Single changes to a minibinder against a Micromonospora HIT protein

Target, a histidine triad (HIT) family protein from Micromonospora: MNLSCVFCSVTAGVTDPGVCLAVNNEFVVFPALHQRPNNRGHMLLVPAGHVGGIADVPPEKAGPMLAALQVTTQAVKAAFGASGTTVRLNLGPPAQDIFHLHWHIIPRYVGDDFNSAKSSEVPLNERLQLTAKLGQHLVRRASTRVRK

Starting binder, 65 residues: QDEEFLRLVIRLFEATPEMRRAFREWRESGTDESAERALEATVNFLEAYLAVEASGGDVESLLQR

The predicted pose of the binder on its target:
Amino acid sequence: MNLSCVFCSVTAGVTDPGVCLAVNNEFVVFPALHQRPNNRGHMLLVPAGHVGGIADVPPEKAGPMLAALQVTTQAVKAAFGASGTTVRLNLGPPAQDIFHLHWHIIPRYVGDDFNSAKSSEVPLNERLQLTAKLGQHLVRRASTRVRK
Amino acid sequence: QDEEFLRLVIRLFEATPEMRRAFREWRESGTDESAERALEATVNFLEAYLAVEASGGDVESLLQR
Repeated sequence: MNLSCVFCSVTAGVTDPGVCLAVNNEFVVFPALHQRPNNRGHMLLVPAGHVGGIADVPPEKAGPMLAALQVTTQAVKAAFGASGTTVRLNLGPPAQDIFHLHWHIIPRYVGDDFNSAKSSEVPLNERLQLTAKLGQHLVRRASTRVRK
Repeated sequence: QDEEFLRLVIRLFEATPEMRRAFREWRESGTDESAERALEATVNFLEAYLAVEASGGDVESLLQR
């Protein structure tokens, strides 16, 4: 664990407690700091342990990574009523600016202006609302324990 | 009214350490079972957090150490 890394601090529960959802034994999901106006629910899927990029992923984590991607893309689509998702991975400078592996998972809609709209920073309370919405769908998928 | 708000605040105070404990346990054990418990505890916390805010509470002030 590298606490000088902002994503390590988030995945350890030190920064922004409650923003981060455990997806499986290896991966967490939390909202991106910046959100597009028509694509709110842009999530980062992140290994809990510090891994710089996809080439550094140990073979034993490949399965949990794919499983986390499958579960998270389905949950984002359901939670935000999306038609589909854009999944991106940026690797190395200049594409990557935080050197802890993070998959972008972005809800998409017909006519959403994805390529032209600019994202903007979203305060923590709004990110917690996004986390709550996603988490409710992840809980329903993982368990028969339905909250009333 | 005041009774309902108090119930929300109590739930928030109960949910906060539960979420922190479950998340720590997941980080220490790294199992799918502990991840499931951490997920449930975090959602519980978020529902309590948002319910207090929706009722006009200032959660940051309520949880300030």

Every structure and binding effect here was computed, and none was measured. In the starting model, binder helix 1 lay against target T11 to G13, P17, G18, C20, A22, N24, N25, V28 and A48. Binder helix 2 ran past target N24, L21 and G18 and along the target helix bearing L128 to V139. Each variant carried one change and was compared with the baseline, the best design up to that point.

Variant 1. L50F replaced a helix 2 leucine that rested against target Q129. When it was introduced, predicted binding improved. The phenylalanine kept Q129 and also reached target L128 and A132, although binder E40 lost touch with target V139. The broader ring probably covered more nonpolar surface on the target helix. L50F was carried forward.

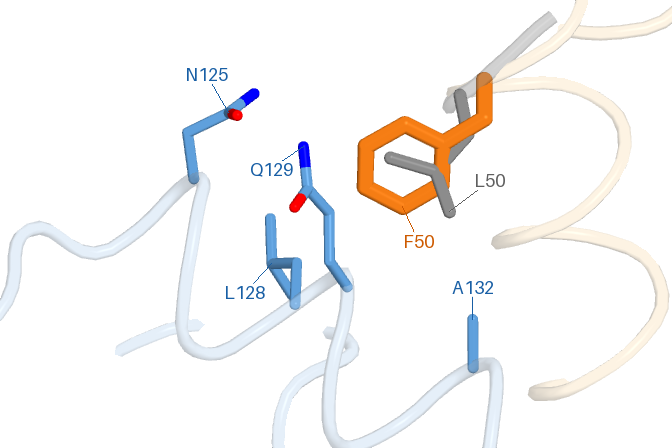
L50F beside target N125, L128, Q129 and A132, with the old side chain in gray, the new one in orange and target residues in blue. Here and below, any dashes link polar atoms that lie close in one sampled model; only those that persist from model to model count as bonds in the text.

Variant 2. F45W enlarged a helix 2 ring that lay on target G18. The variant's modelled grip neither tightened nor loosened appreciably. Tryptophan kept G18 and added target L128. Glycine has no side chain to shield its backbone, so either flat ring could plausibly settle there, and the extra contact apparently added little. The baseline kept F45.

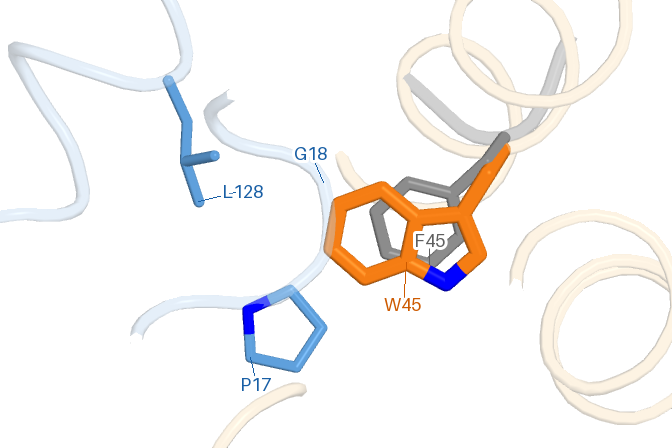
F45W with target P17, G18 and L128.

Variant 3. L46A cut back a helix 2 leucine that sat among target L128, T131 and A132. The computed verdict was much worse binding. Of those partners, alanine reached only A132, and a few contacts shifted elsewhere. Removing most of the side chain probably left a hollow against the target helix. The change was dropped.

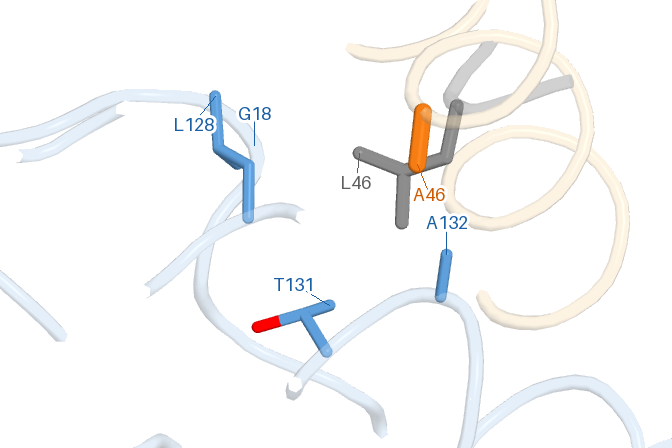
L46A with target G18, L128, T131 and A132.

Variant 4. M19L exchanged a helix 1 methionine that touched target P17 and G18. All told, the variant was predicted to bind more weakly. Leucine only grazed both residues, and binder F23 came away from target T11, A12 and G13. Methionine's longer, unbranched chain may have fitted where leucine could not, despite their similar hydrophobicity. M19 stayed.

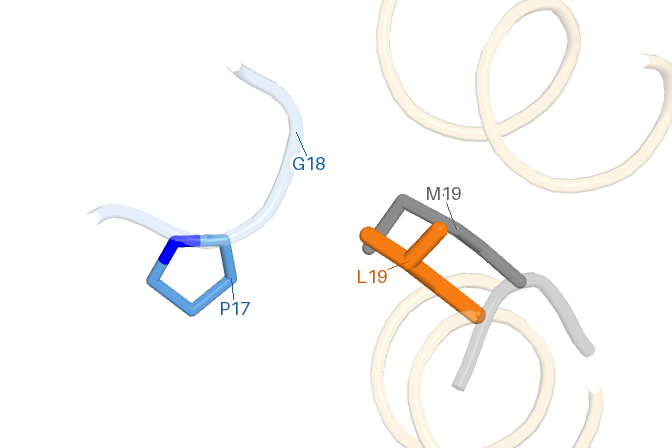
M19L near target P17 and G18.

Variant 5. F45L put an aliphatic side chain in place of the binder ring over target G18. Our model suggested that this greatly hindered recognition of the target. Leucine hardly reached G18, binder M19 lost that residue too, and binder F23 lost target A12 and G13. The ring seemed to help seat helix 1 as well as making its own contact, and it was retained.

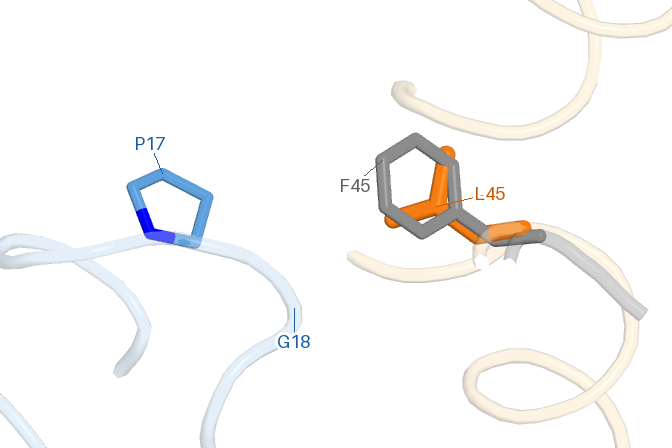
F45L with target P17 and G18.

Variant 6. L39Y altered a helix 2 leucine nestled against target L21, L138 and V139. With tyrosine introduced, predicted binding weakened. The ring kept L21 and L138, traded V139 for target R140, and formed a hydrogen bond to the backbone of target G135. Helix 1 contacts also rearranged, with binder F23 leaving target T11 to G13. The larger, more polar residue probably fitted this hydrophobic patch less well, even with its new bond. L39 stayed.

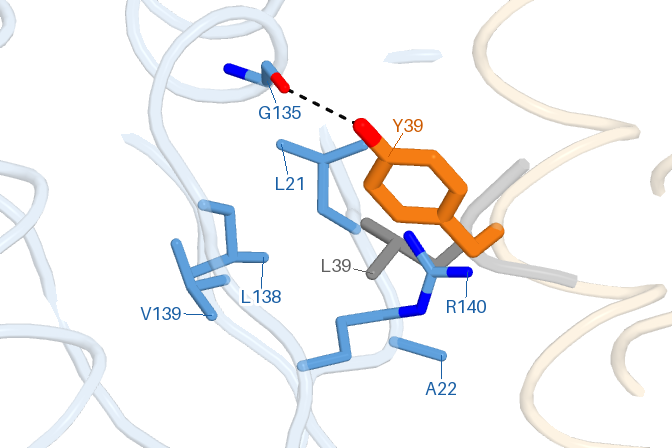
L39Y among target L21, A22, G135, L138, V139 and R140.

Variant 7. F45Y added a hydroxyl to the binder ring that covered target G18. The predicted grip was about as firm as before. Tyrosine lay on G18 too, and no other contact changed. Together with the tryptophan and leucine results, this suggested that having an aromatic ring mattered more than which ring it was. The baseline stood.

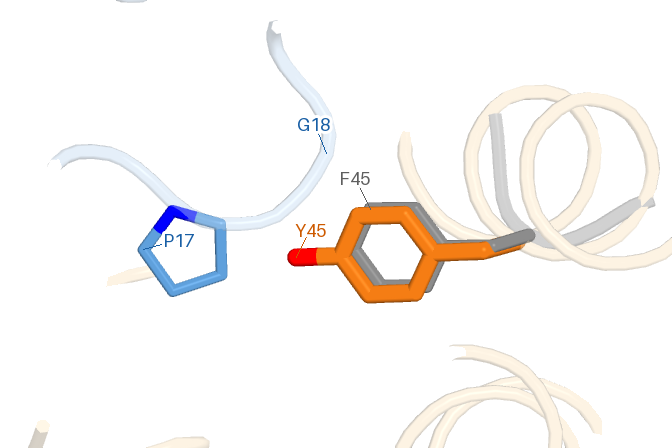
F45Y beside target P17 and G18.

Variant 8. D32L replaced an aspartate near the start of helix 2 that was hydrogen-bonded to the backbone of target N25. The computed verdict was steady binding. Leucine gave up the bond and leaned on target N24 and N25 instead, so the new packing may have offset the lost polar contact. The change was not kept.

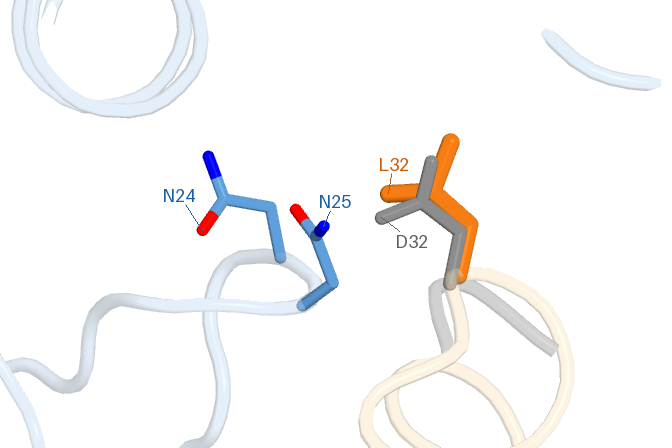
D32L with target N24 and N25.

Variant 9. A35L enlarged a helix 2 alanine that abutted target N24. Overall, the variant was expected to bind far more weakly. Leucine touched target A22, V23 and N24, but binder W26 lost its hydrogen bond to N24 and its contact with target A48. The bond to target N25 passed from binder D32 to binder G30. The added bulk probably crowded a close-fitting spot, gaining contacts at its neighbours' expense. A35 stayed.

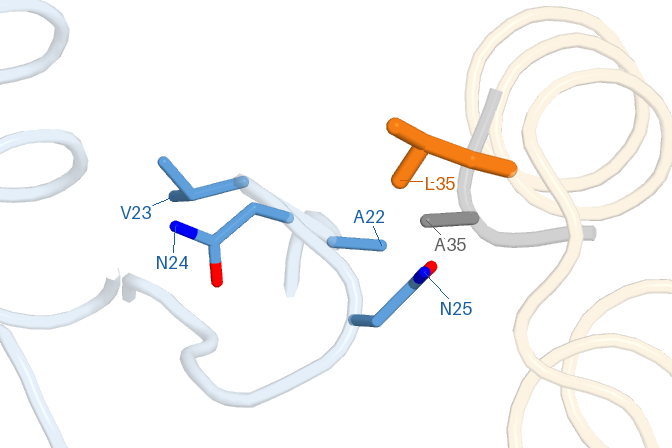
A35L against target A22, V23, N24 and N25.

Variant 10. W26F changed a helix 1 tryptophan that contacted target A22, N25, V28 and A48 and donated a hydrogen bond to the backbone of target N24. Our model suggested that the change enhanced recognition. Phenylalanine held A22, N25 and V28 without the bond or A48. Binder G30 took over from binder D32 in bonding to target N25, and binder F23 lost target T11. The smaller ring may have sat more comfortably, though the contacts alone did not explain the gain. W26F joined L50F in the baseline.

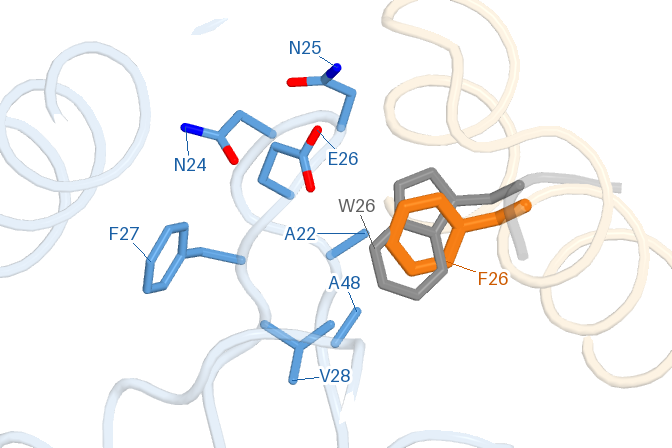
W26F with target residues including A22, N24, N25, V28 and A48.

Variant 11. E53K reversed the charge of a helix 2 glutamate that formed a hydrogen bond with target N125. Once lysine was introduced, predicted binding stayed about the same. It merely brushed N125, while binder E47 gained a salt bridge to target R141. Either the original bond was worth little or the new pairing compensated. The baseline kept E53.

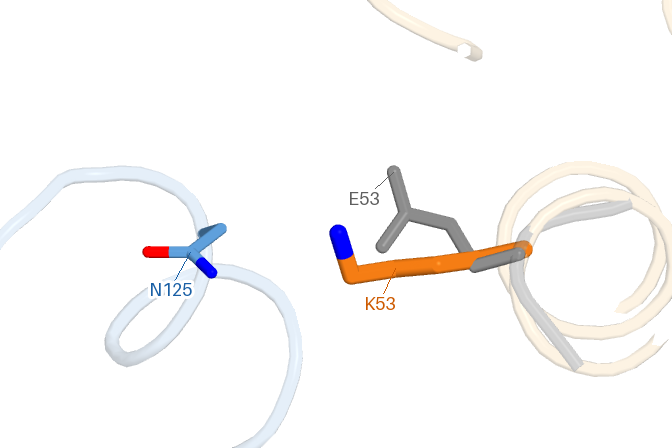
E53K beside target N125.

Variant 12. E40D shortened a helix 2 glutamate that had only glancing contact with target R147. The modelled grip was essentially unchanged. Aspartate skimmed target V139 and R141, and binder E47 again paired with R141. Neither acid at position 40 engaged the target closely, which probably made its length unimportant. The change was not adopted.

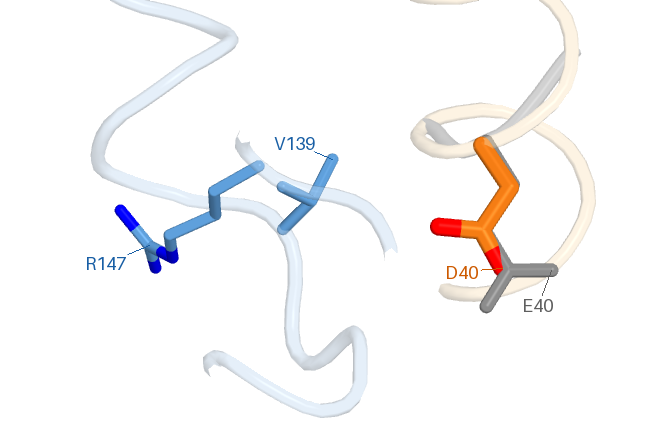
E40D with target V139 and R147.

Variant 13. L46V put a shorter, beta-branched residue where binder leucine met target L128, T131 and A132. The computed verdict was worse binding. Valine retained only A132, as alanine had, and binder F23 slipped off target A12 and G13. Both results pointed to a need for leucine's reach, and valine's lower helix propensity may have added to the cost here. L46 stayed.

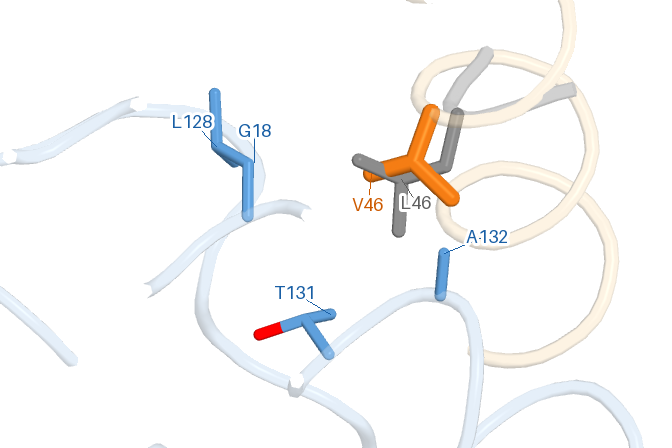
L46V with target G18, L128, T131 and A132.

Variant 14. Q1M changed the binder's first residue, which had no lasting contact with the target. All told, the variant was predicted to bind much as the baseline did. Methionine found no stable partner either, presumably because this end of the chain lay away from the site. The baseline stood.

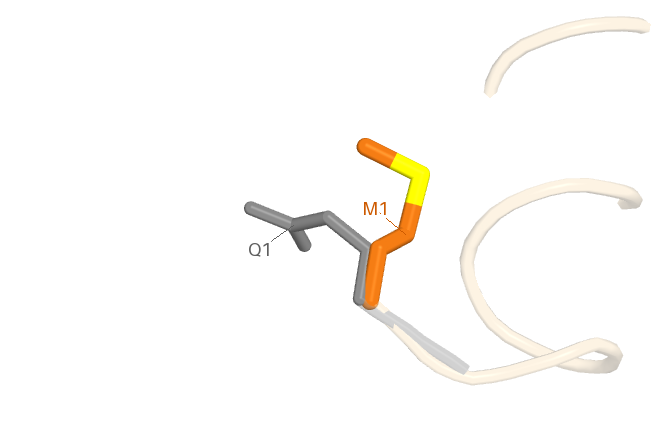
Q1M, with no target residue near enough to be drawn.

Variant 15. N44D placed a negative charge at a helix 2 position with no consistent target contact. Our model suggested little effect on recognition. The aspartate and binder E47 both formed salt bridges with target R141. Such pairs often repay little more than the cost of stripping water from their charges, which may have applied here. N44 stayed.

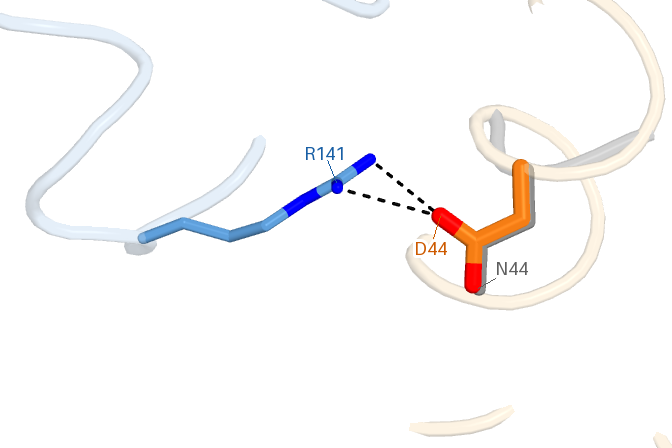
N44D beside target R141.

Variant 16. V43S swapped a helix 2 valine lying against target G135 and V139 for a small polar residue. When serine was introduced, predicted binding weakened. It made no steady contact, and helix 1 contacts shifted, with binder F23 losing target A12 and G13 and binder R27 losing its bond to target A48. Valine's methyl groups had probably filled the shallow space over the glycine. The change was dropped.

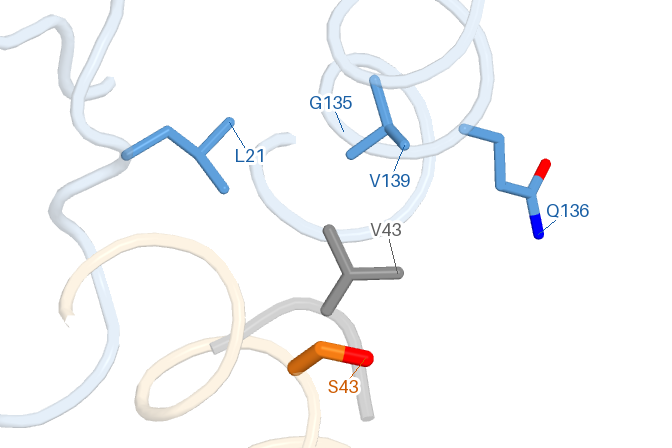
V43S with target L21, G135, Q136 and V139.

Variant 17. F45L again removed the binder ring from target G18, now in the baseline containing W26F. The variant's predicted grip loosened. As before, leucine scarcely met G18, binder M19 lost it, and binder F23 lost target A12 and G13. New hydrogen bonds from binder T42 and Y49, to target C20 and N125 respectively, evidently did not compensate. The ring appeared to matter in both backgrounds, and F45 stayed.

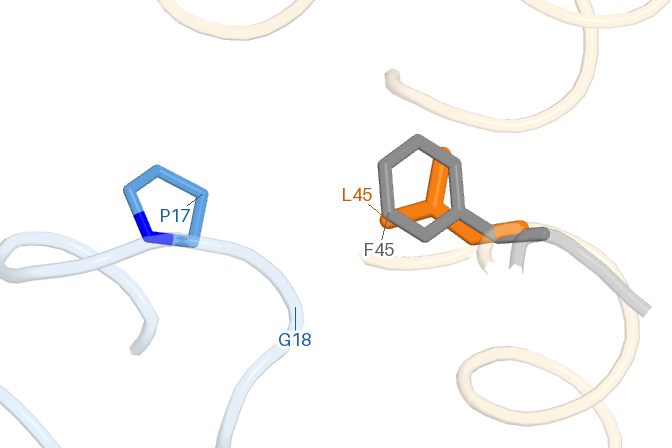
F45L near target P17 and G18.

Variant 18. F23Y added a hydroxyl to the helix 1 ring that rested on target A12, G13 and C20. The computed verdict was steady binding. Tyrosine kept those partners, touched target T11 and formed a hydrogen bond to its backbone. That bond may simply have replaced bonds to water, leaving little net gain. The baseline kept F23.

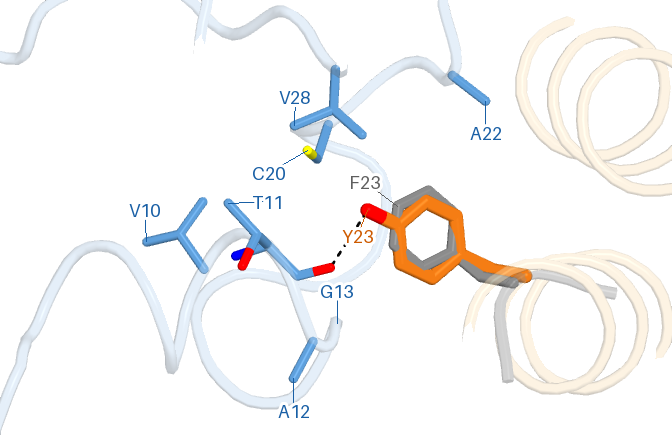
F23Y with target residues including T11, A12, G13 and C20.

Variant 19. G30L gave a side chain to the binder loop glycine whose backbone bonded to target N25. Overall, the variant was expected to bind about equally well. Leucine lightly touched target N25 and A48, and binder D32 regained its bond to the N25 backbone. One link to N25 seemed able to stand in for the other. The change was not kept.

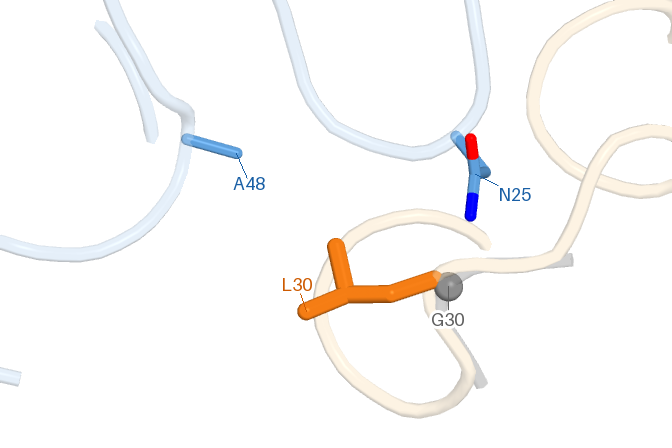
G30L beside target N25 and A48.

The best design carried W26F and L50F. It was predicted to bind better than the starting binder, and its interface was modelled with confidence.

Final binder: QDEEFLRLVIRLFEATPEMRRAFREFRESGTDESAERALEATVNFLEAYFAVEASGGDVESLLQR

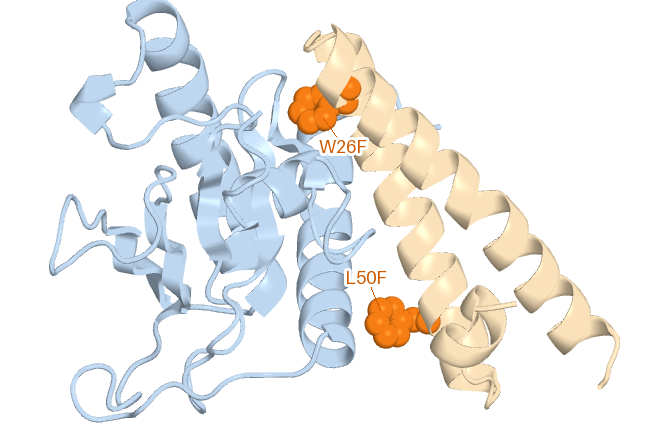
The final complex, with the target in pale blue, the binder in pale orange and the changed side chains, F26 and F50, as orange spheres.

For this target, the predictions favored a largely hydrophobic binder face with each side chain sized to its spot. On helix 2, that meant a small alanine at 35 against target N24, leucine at 39 against target L21, L138 and V139, and valine at 43 over target G135. It also meant an aromatic ring at 45 over target G18, where F, Y and W served alike, and leucine at 46 with phenylalanine at 50 against target L128 and A132. On helix 1, they favored methionine over leucine at 19, either F or Y at 23, and phenylalanine over tryptophan at 26. Binder R27 bonded to the target backbone at T11 and A48, but was never varied.

The predictions argued against shrinking binder positions 43 and 46, removing the ring at 45, or adding bulk at 35 and 39. Many of the variants predicted to be weaker also lifted binder F23 off target A12 and G13, so contacts away from a change were worth watching. Changes at binder positions 1, 30, 32, 40, 44 and 53 made little difference, and an added hydrogen bond or salt bridge was not in itself enough to improve predicted binding.